Interviewer: The target is a nuclear transport factor 2 family protein from Sphingomonas: MDWRATFGLGCCMSNRARQWLLVLSVLSLSACSTPDTTQAAQMVGRFHAAYNGGRIDLLAGMTSPAFRAAGGPGAFERMMDKVRAKLGKVRSAKQVNWRVNVGTGGATTLLQDDTVFERGKARESFVFVEDHGHPALNAYNINSPDLL

The starting minibinder is: SDDYNAILDGSLDDDGNLSVVITDTDGREYRFVFVFDGDTVDVTAEYDGKIVKLHLDVSREEVDNNFPLNLRILAELLRKLAALQ

Computed backbone of the complex, before any changes:
Amino acid sequence: MDWRATFGLGCCMSNRARQWLLVLSVLSLSACSTPDTTQAAQMVGRFHAAYNGGRIDLLAGMTSPAFRAAGGPGAFERMMDKVRAKLGKVRSAKQVNWRVNVGTGGATTLLQDDTVFERGKARESFVFVEDHGHPALNAYNINSPDLL
Amino acid sequence: SDDYNAILDGSLDDDGNLSVVITDTDGREYRFVFVFDGDTVDVTAEYDGKIVKLHLDVSREEVDNNFPLNLRILAELLRKLAALQ
């Protein structure tokens, strides 16, 4: 029994149509002004440079309004002060994965780094959203046994 | 409709190869492996037991620094997979 010939169209056309939509969606990302992993990686570089320079104001300036609202006043700055006190400066970082989630409402970009600090190592996660054509940090997470 | 959602995941394996997984709205996973050799890359894409390949004169630096190029490579391989259906 070959349902694809009569509803022909059912499984094969549905799969082909879906694959075509996926192709078009992927191509449209390349043509649109959306957050991409290259821009996000540049933002991570600036994040680490400001962190190393003790410029907490520059770190805070990279965050989105939603990030700032979620954490409450000064919460991010206090966390970054603790990280710097315990781990010291960043010595190196290696991007180990990225994720781009695309919907009709926009795109988000996640980057994860294995980061070596003066006094320890951590997995850092950065989530960026588009804010007026540029990436803004919408979430930050650092996971290290050296912060316990 | 507004039910479309694509998730593109990229990660490095222990050999430094780039793995990408594209997940469609039904949770179907399209898997890609970029294997770099100097100034070239071989990309293998797999879905539902079907495999397609692409060889390009593109370096790791170009892939790392040009996300639109990554998207064009992925889209071409997705097109090749669709042609097998």

Designer: Every structure and every effect on binding here is a computer prediction, not a measurement.

Interviewer: The binder's N70, in its second helix, has no consistent contact with the target. If we make N70L, do we lose predicted affinity?

Designer: No, we are predicted to gain a great deal, and N70L becomes the baseline. The leucine lies against the target's W98, and a nonpolar side chain probably suits that broad ring better than a polar amide does. The binder also shifts, with its D14 forming a salt bridge to target K94 and its L8 reaching target L27, so the benefit may extend beyond the mutated site.

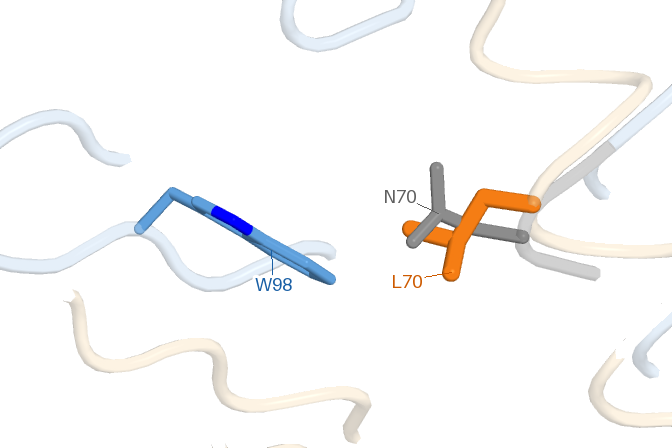
N70L beside target W98, with the old side chain in gray, the new one in orange and target residues in blue. In every panel, a dashed line is a polar contact in that particular model; the discussion ignores those that don't recur across predictions.

Interviewer: In the same helix, L74 only grazes the target's L27. What is the expected impact of L74M on binding strength?

Designer: Predicted binding strength increases, so L74M joins the baseline. Methionine also just grazes L27, and that contact doesn't explain the gain. Elsewhere, the backbones of binder N66 and F67 gain hydrogen bonds to target T38, while some contacts near the binder's N-terminus go. The flexible, unbranched side chain may let the helix settle differently.

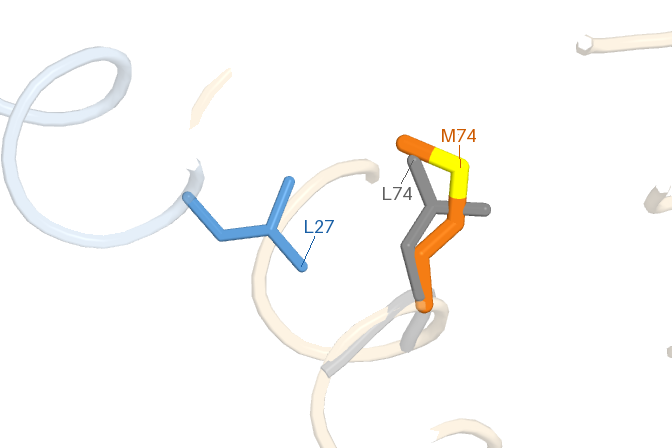
L74M, shown with the target's L27.

Interviewer: Binder L71, also in that helix, rests on the target's S30 and A31. Which word fits the L71H variant's modelled binding: stronger or weaker?

Designer: Weaker, by prediction, so leucine stays. Histidine touches target L27, S30 and A31, and hydrogen-bonds to S30 and the backbone of A31. However, binder N66 and F67 lose their bonds to target T38. A polar ring gives up water to enter an interface, and its new hydrogen bonds may not repay that cost.

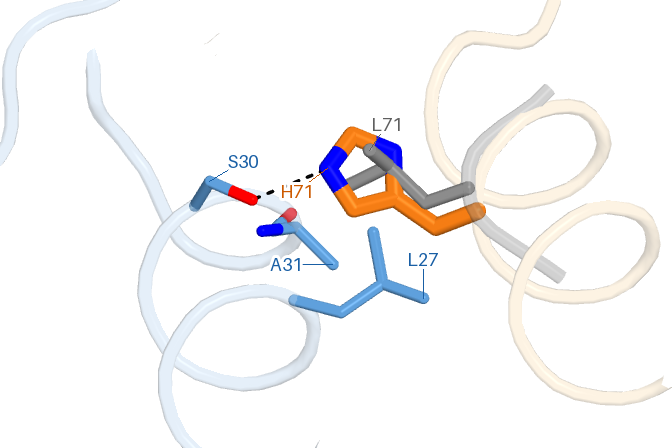
L71H with target residues L27, S30 and A31.

Interviewer: Farther along the helix, R79 leans on the target's L24. Is the R79M variant predicted to be a weaker or stronger partner?

Designer: Apparently neither, and the baseline keeps arginine. Methionine makes only a glancing contact with L24. Losing the charge has no clear computed cost, which suggests that the charge matters little here.

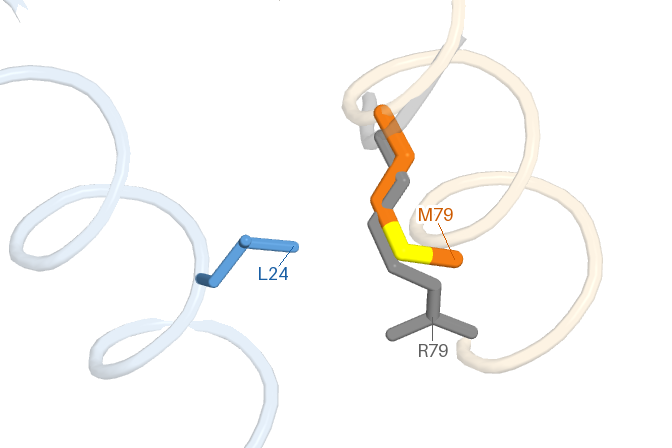
R79M next to the target's L24.

Interviewer: If the binder carried R79I instead, replacing that same arginine against target L24, would its predicted binding get stronger?

Designer: No, it would be expected to weaken, so R79 remains. Isoleucine meets the target's W20 and V23 instead of L24, and the binder changes its seating. Since methionine is tolerated, shape is a likelier cause than lost charge: isoleucine branches close to the backbone and may fit less easily than a long, flexible chain.

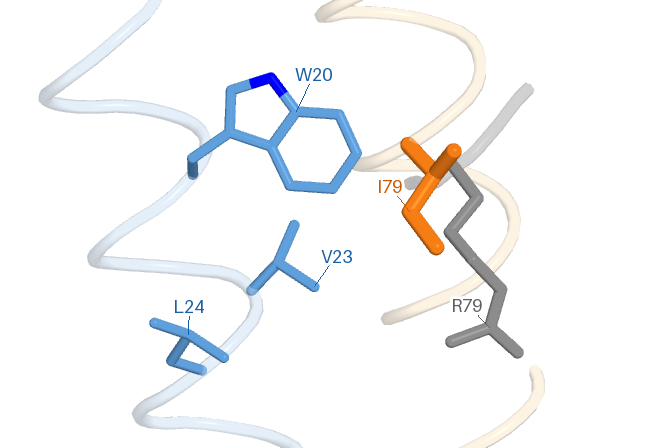
R79I with the target's W20, V23 and L24.

Interviewer: Back at binder position 70, leucine sits against target W98. If we swap in L70F, does the modelled binder hold on any differently?

Designer: Yes, it loses much of its predicted hold, and L70 stays. Phenylalanine still touches W98, but binder A6 comes away from target V26, and binder N66 loses its bond to target T38. The rigid ring may be too bulky for this space. Alongside the asparagine result, that suggests the site needs a nonpolar side chain of moderate size.

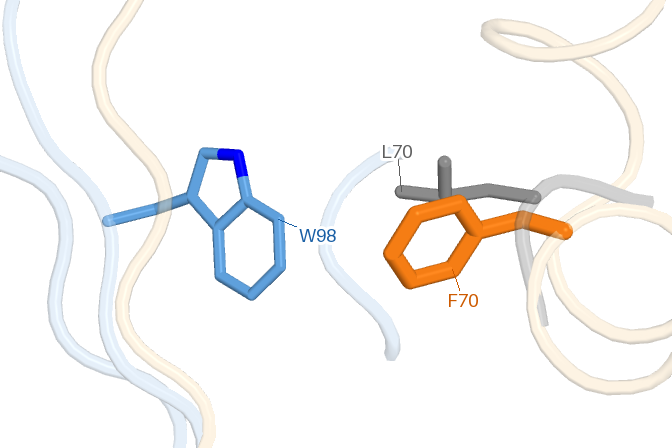
L70F beside the target's W98.

Interviewer: V20, in the binder's second strand, also touches target W98. Does V20I cost us computed affinity?

Designer: Yes, computed affinity falls, so valine is retained. Isoleucine keeps the W98 contact, but binder L12 leaves target Q95, and binder N66 no longer bonds to target T38. The packing around the tryptophan may be snug enough that even an extra carbon displaces its neighbours.

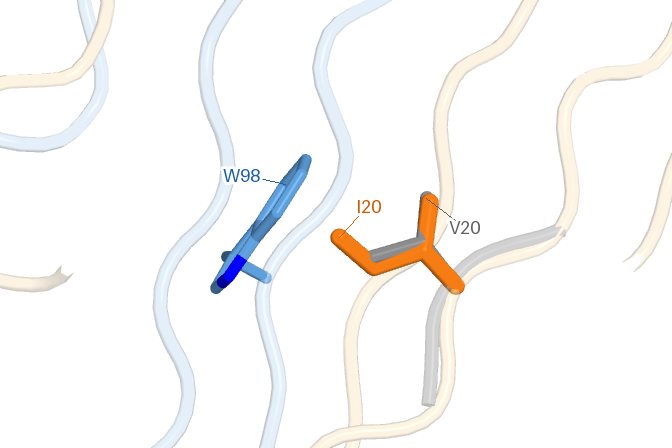
V20I, shown with target W98.

Interviewer: R28, in the binder's third strand, lies against the target's Q19. How is R28A expected to affect binding strength?

Designer: Modelled binding strength decreases, and the mutation is left out. Alanine only brushes target R18, while binder Y30 and Y47 lose their hydrogen bonds to target Q19. A long side chain here may support the neighbouring contacts in a way that a methyl group cannot.

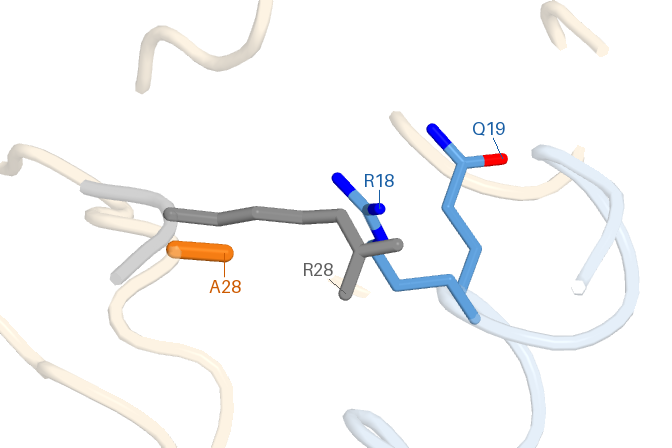
R28A with target residues R18 and Q19.

Interviewer: L81, near the end of the binder's second helix, contacts the target's W20. Stronger or weaker: which describes predicted binding for L81F?

Designer: Weaker in the prediction, so leucine remains. Phenylalanine gives up the W20 contact and scarcely reaches target Q19. An aromatic ring near a tryptophan helps only if the geometry lets them meet, and leucine seems better shaped to do so here.

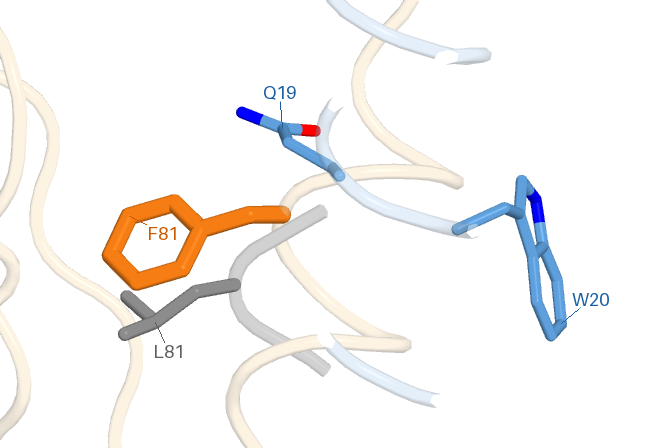
L81F with the target's Q19 and W20.

Interviewer: D2, in the binder's N-terminal loop, has only a faint contact with target T104. Is the D2P variant a weaker or stronger partner, as modelled?

Designer: Neither, it appears, and D2 stays. Proline's contact with T104 is just as faint. Removing the charge and restricting the backbone probably matter little because this residue is at the fringe of the interface.

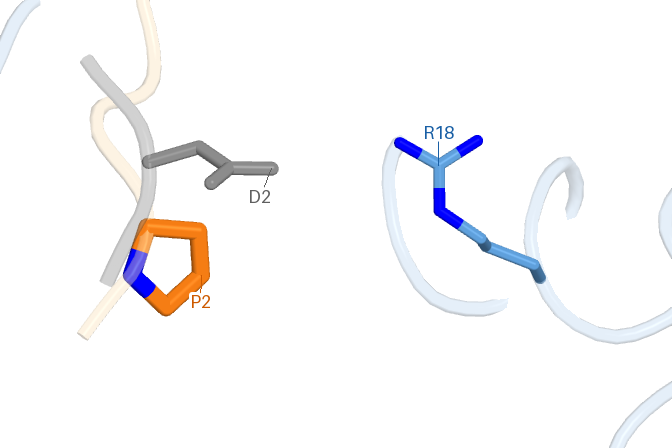
D2P, with the target's R18 drawn.

Interviewer: F67, at the start of the binder's second helix, nestles against target D36, T37 and W98, and its backbone bonds to target T38. Would F67I strengthen predicted binding?

Designer: No, it is predicted to weaken it greatly, so phenylalanine is kept. Of those partners, isoleucine retains only T37, and the salt bridge from binder D14 to target K94 also disappears. The ring seems to span the gap between the target's D36 region and the strand carrying W98, which the shorter isoleucine cannot do.

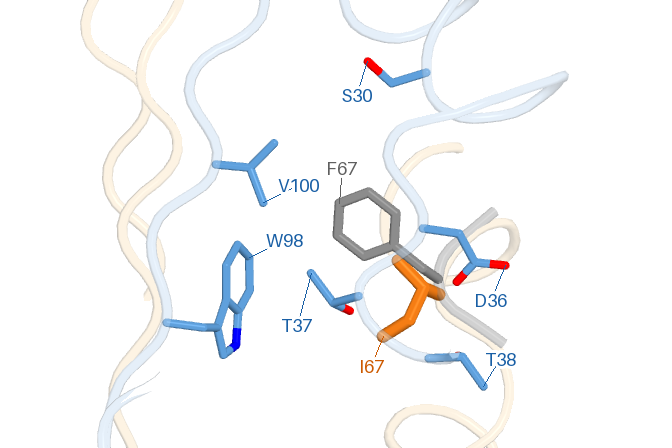
F67I among target residues S30, D36, T37, T38, W98 and V100.

Interviewer: G10, in the binder's first strand, pairs backbone to backbone with target W98. With G10M swapped in, is the binder expected to hold on any differently?

Designer: Yes, its predicted hold is far poorer, and glycine stays. No reliable bound arrangement emerges, so there are no new contacts to interpret. One possibility is that strand pairing beside W98 leaves little room for a side chain.

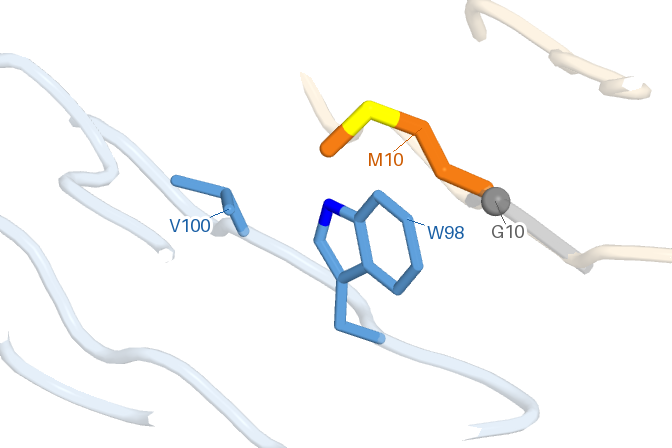
G10M with the target's W98 and V100.

Interviewer: Return to binder D2, which just skims target T104. If we make D2Q, do we lose modelled affinity?

Designer: No, modelled affinity is kept, though without a gain the baseline is unchanged. Glutamine finds no lasting partner on the target. With aspartate, proline and glutamine all faring alike, this position probably contributes little.

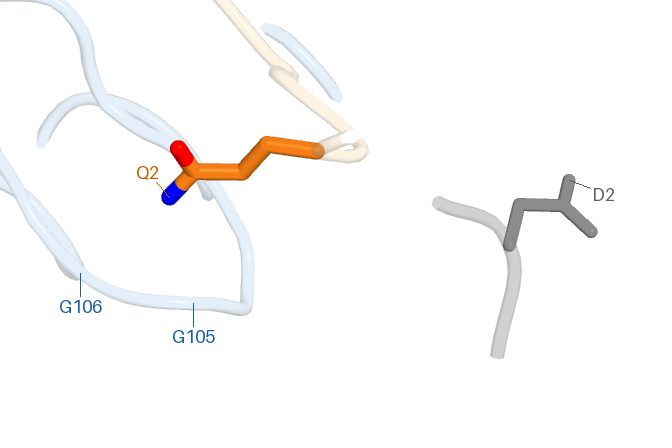
D2Q, with the old binder overlaid on the new pose and target G105 and G106 drawn.

Interviewer: A6, in the binder's first strand, touches target V26 and shares a backbone hydrogen bond with target V102. What does A6I do to predicted binding strength?

Designer: Predicted strength increases, and A6I enters the baseline. Isoleucine keeps both interactions and also reaches target V23. Nearby, binder Y4 gains contact with target L22 and G103, and binder I22 with target V23, although several contacts with target Q19 are lost. Isoleucine suits a strand, and it probably fills nonpolar space against the target's helix that alanine leaves open.

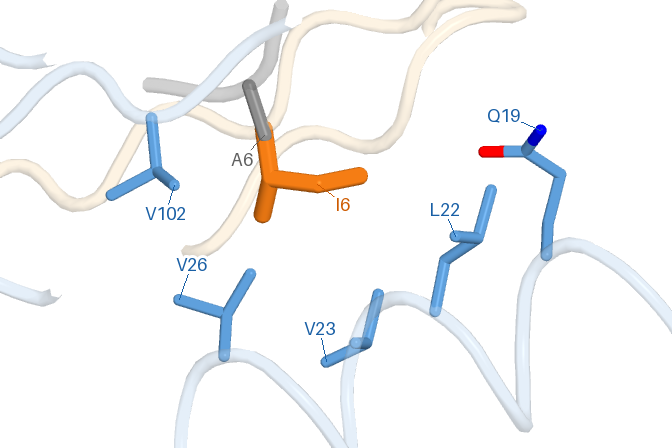
A6I with target residues Q19, L22, V23, V26 and V102.

Interviewer: Next door, binder I7 lies along the target's R99. Would you call the I7T variant's computed binding stronger or weaker?

Designer: Neither; it computes as about equal, and I7 is retained. Threonine still lies against R99 and adds a hydrogen bond to target N101. Both side chains are branched and favor strands, and the added bond may merely replace one to water.

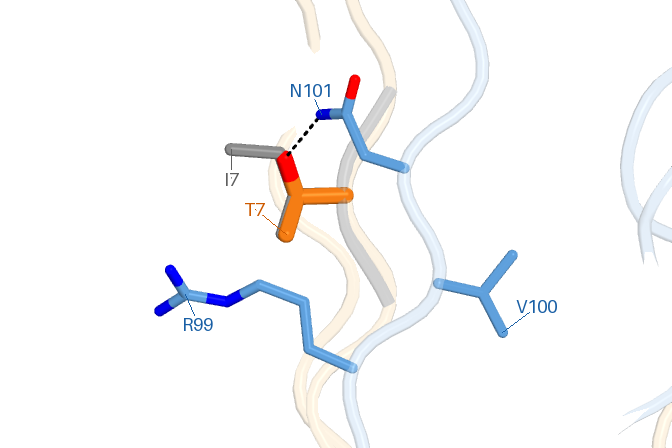
I7T beside the target's R99, V100 and N101.

Interviewer: Consider binder G10 again, with its backbone bond to target W98. Is G10Y predicted to make a weaker or stronger partner?

Designer: A much weaker one, it appears, so G10 remains. Tyrosine preserves the backbone bond and presses against W98 itself, but binder L8 and V20 lose their contacts with that ring. It seems to crowd out the existing packing. The methionine result fits the same inference, that this position has no room for bulk.

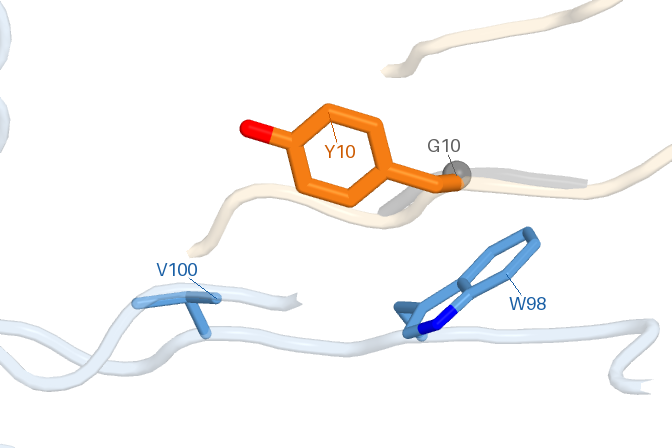
G10Y, shown with target W98 and V100.

Interviewer: In the current baseline, binder R28 sits near the target's R16, another positive charge. If the binder carried R28Y, would its modelled binding get stronger?

Designer: No, it would be expected to stay about the same, and R28 is kept. Tyrosine removes the like-charge pairing and rests against R16. Binder D24 and D26 gain salt bridges to that arginine, but binder D48 loses its own and binder Y47 stops packing there, so the changes may cancel. Given the earlier alanine result, size may matter more than charge here.

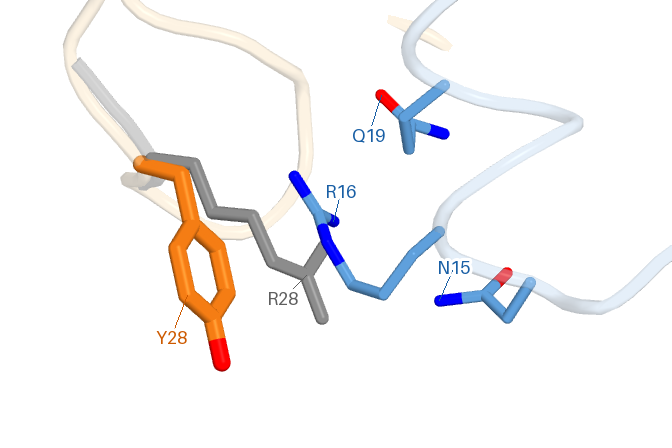
R28Y with target residues N15, R16 and Q19.

Interviewer: Which design ranks best overall?

Designer: The one carrying A6I+N70L+L74M, which is predicted to bind far better than the start and has a confidently modelled interface. Its sequence is: SDDYNIILDGSLDDDGNLSVVITDTDGREYRFVFVFDGDTVDVTAEYDGKIVKLHLDVSREEVDNNFPLLLRIMAELLRKLAALQ

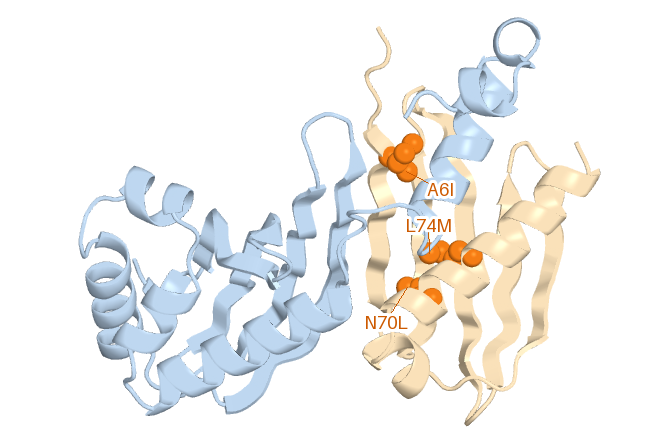
The whole final complex, with the target in pale blue, the binder in pale orange and the side chains that differ from the start as orange spheres.

Interviewer: What does this target want from a binder?

Designer: The predictions favor a binder strand whose positions 6, 8, 10 and 12 pair with the target's backbone from V102 to V96, with binder D9 forming a salt bridge to target R99. Around target W98, they favor closely fitted binder residues: leucine at 8 and 70, valine at 20, phenylalanine at 67 and glycine at 10. Along the target's helix from W20 to L27, they favor nonpolar side chains, including the binder's I6, L71, M74 and L81.

Binder position 2 is tolerant, 7 accepts threonine, 28 seems to need a large side chain, and 79 a flexible one. The predictions argue against histidine at 71, isoleucine at 79 and phenylalanine at 81, and above all against removing the ring at 67 or crowding target W98 with extra bulk.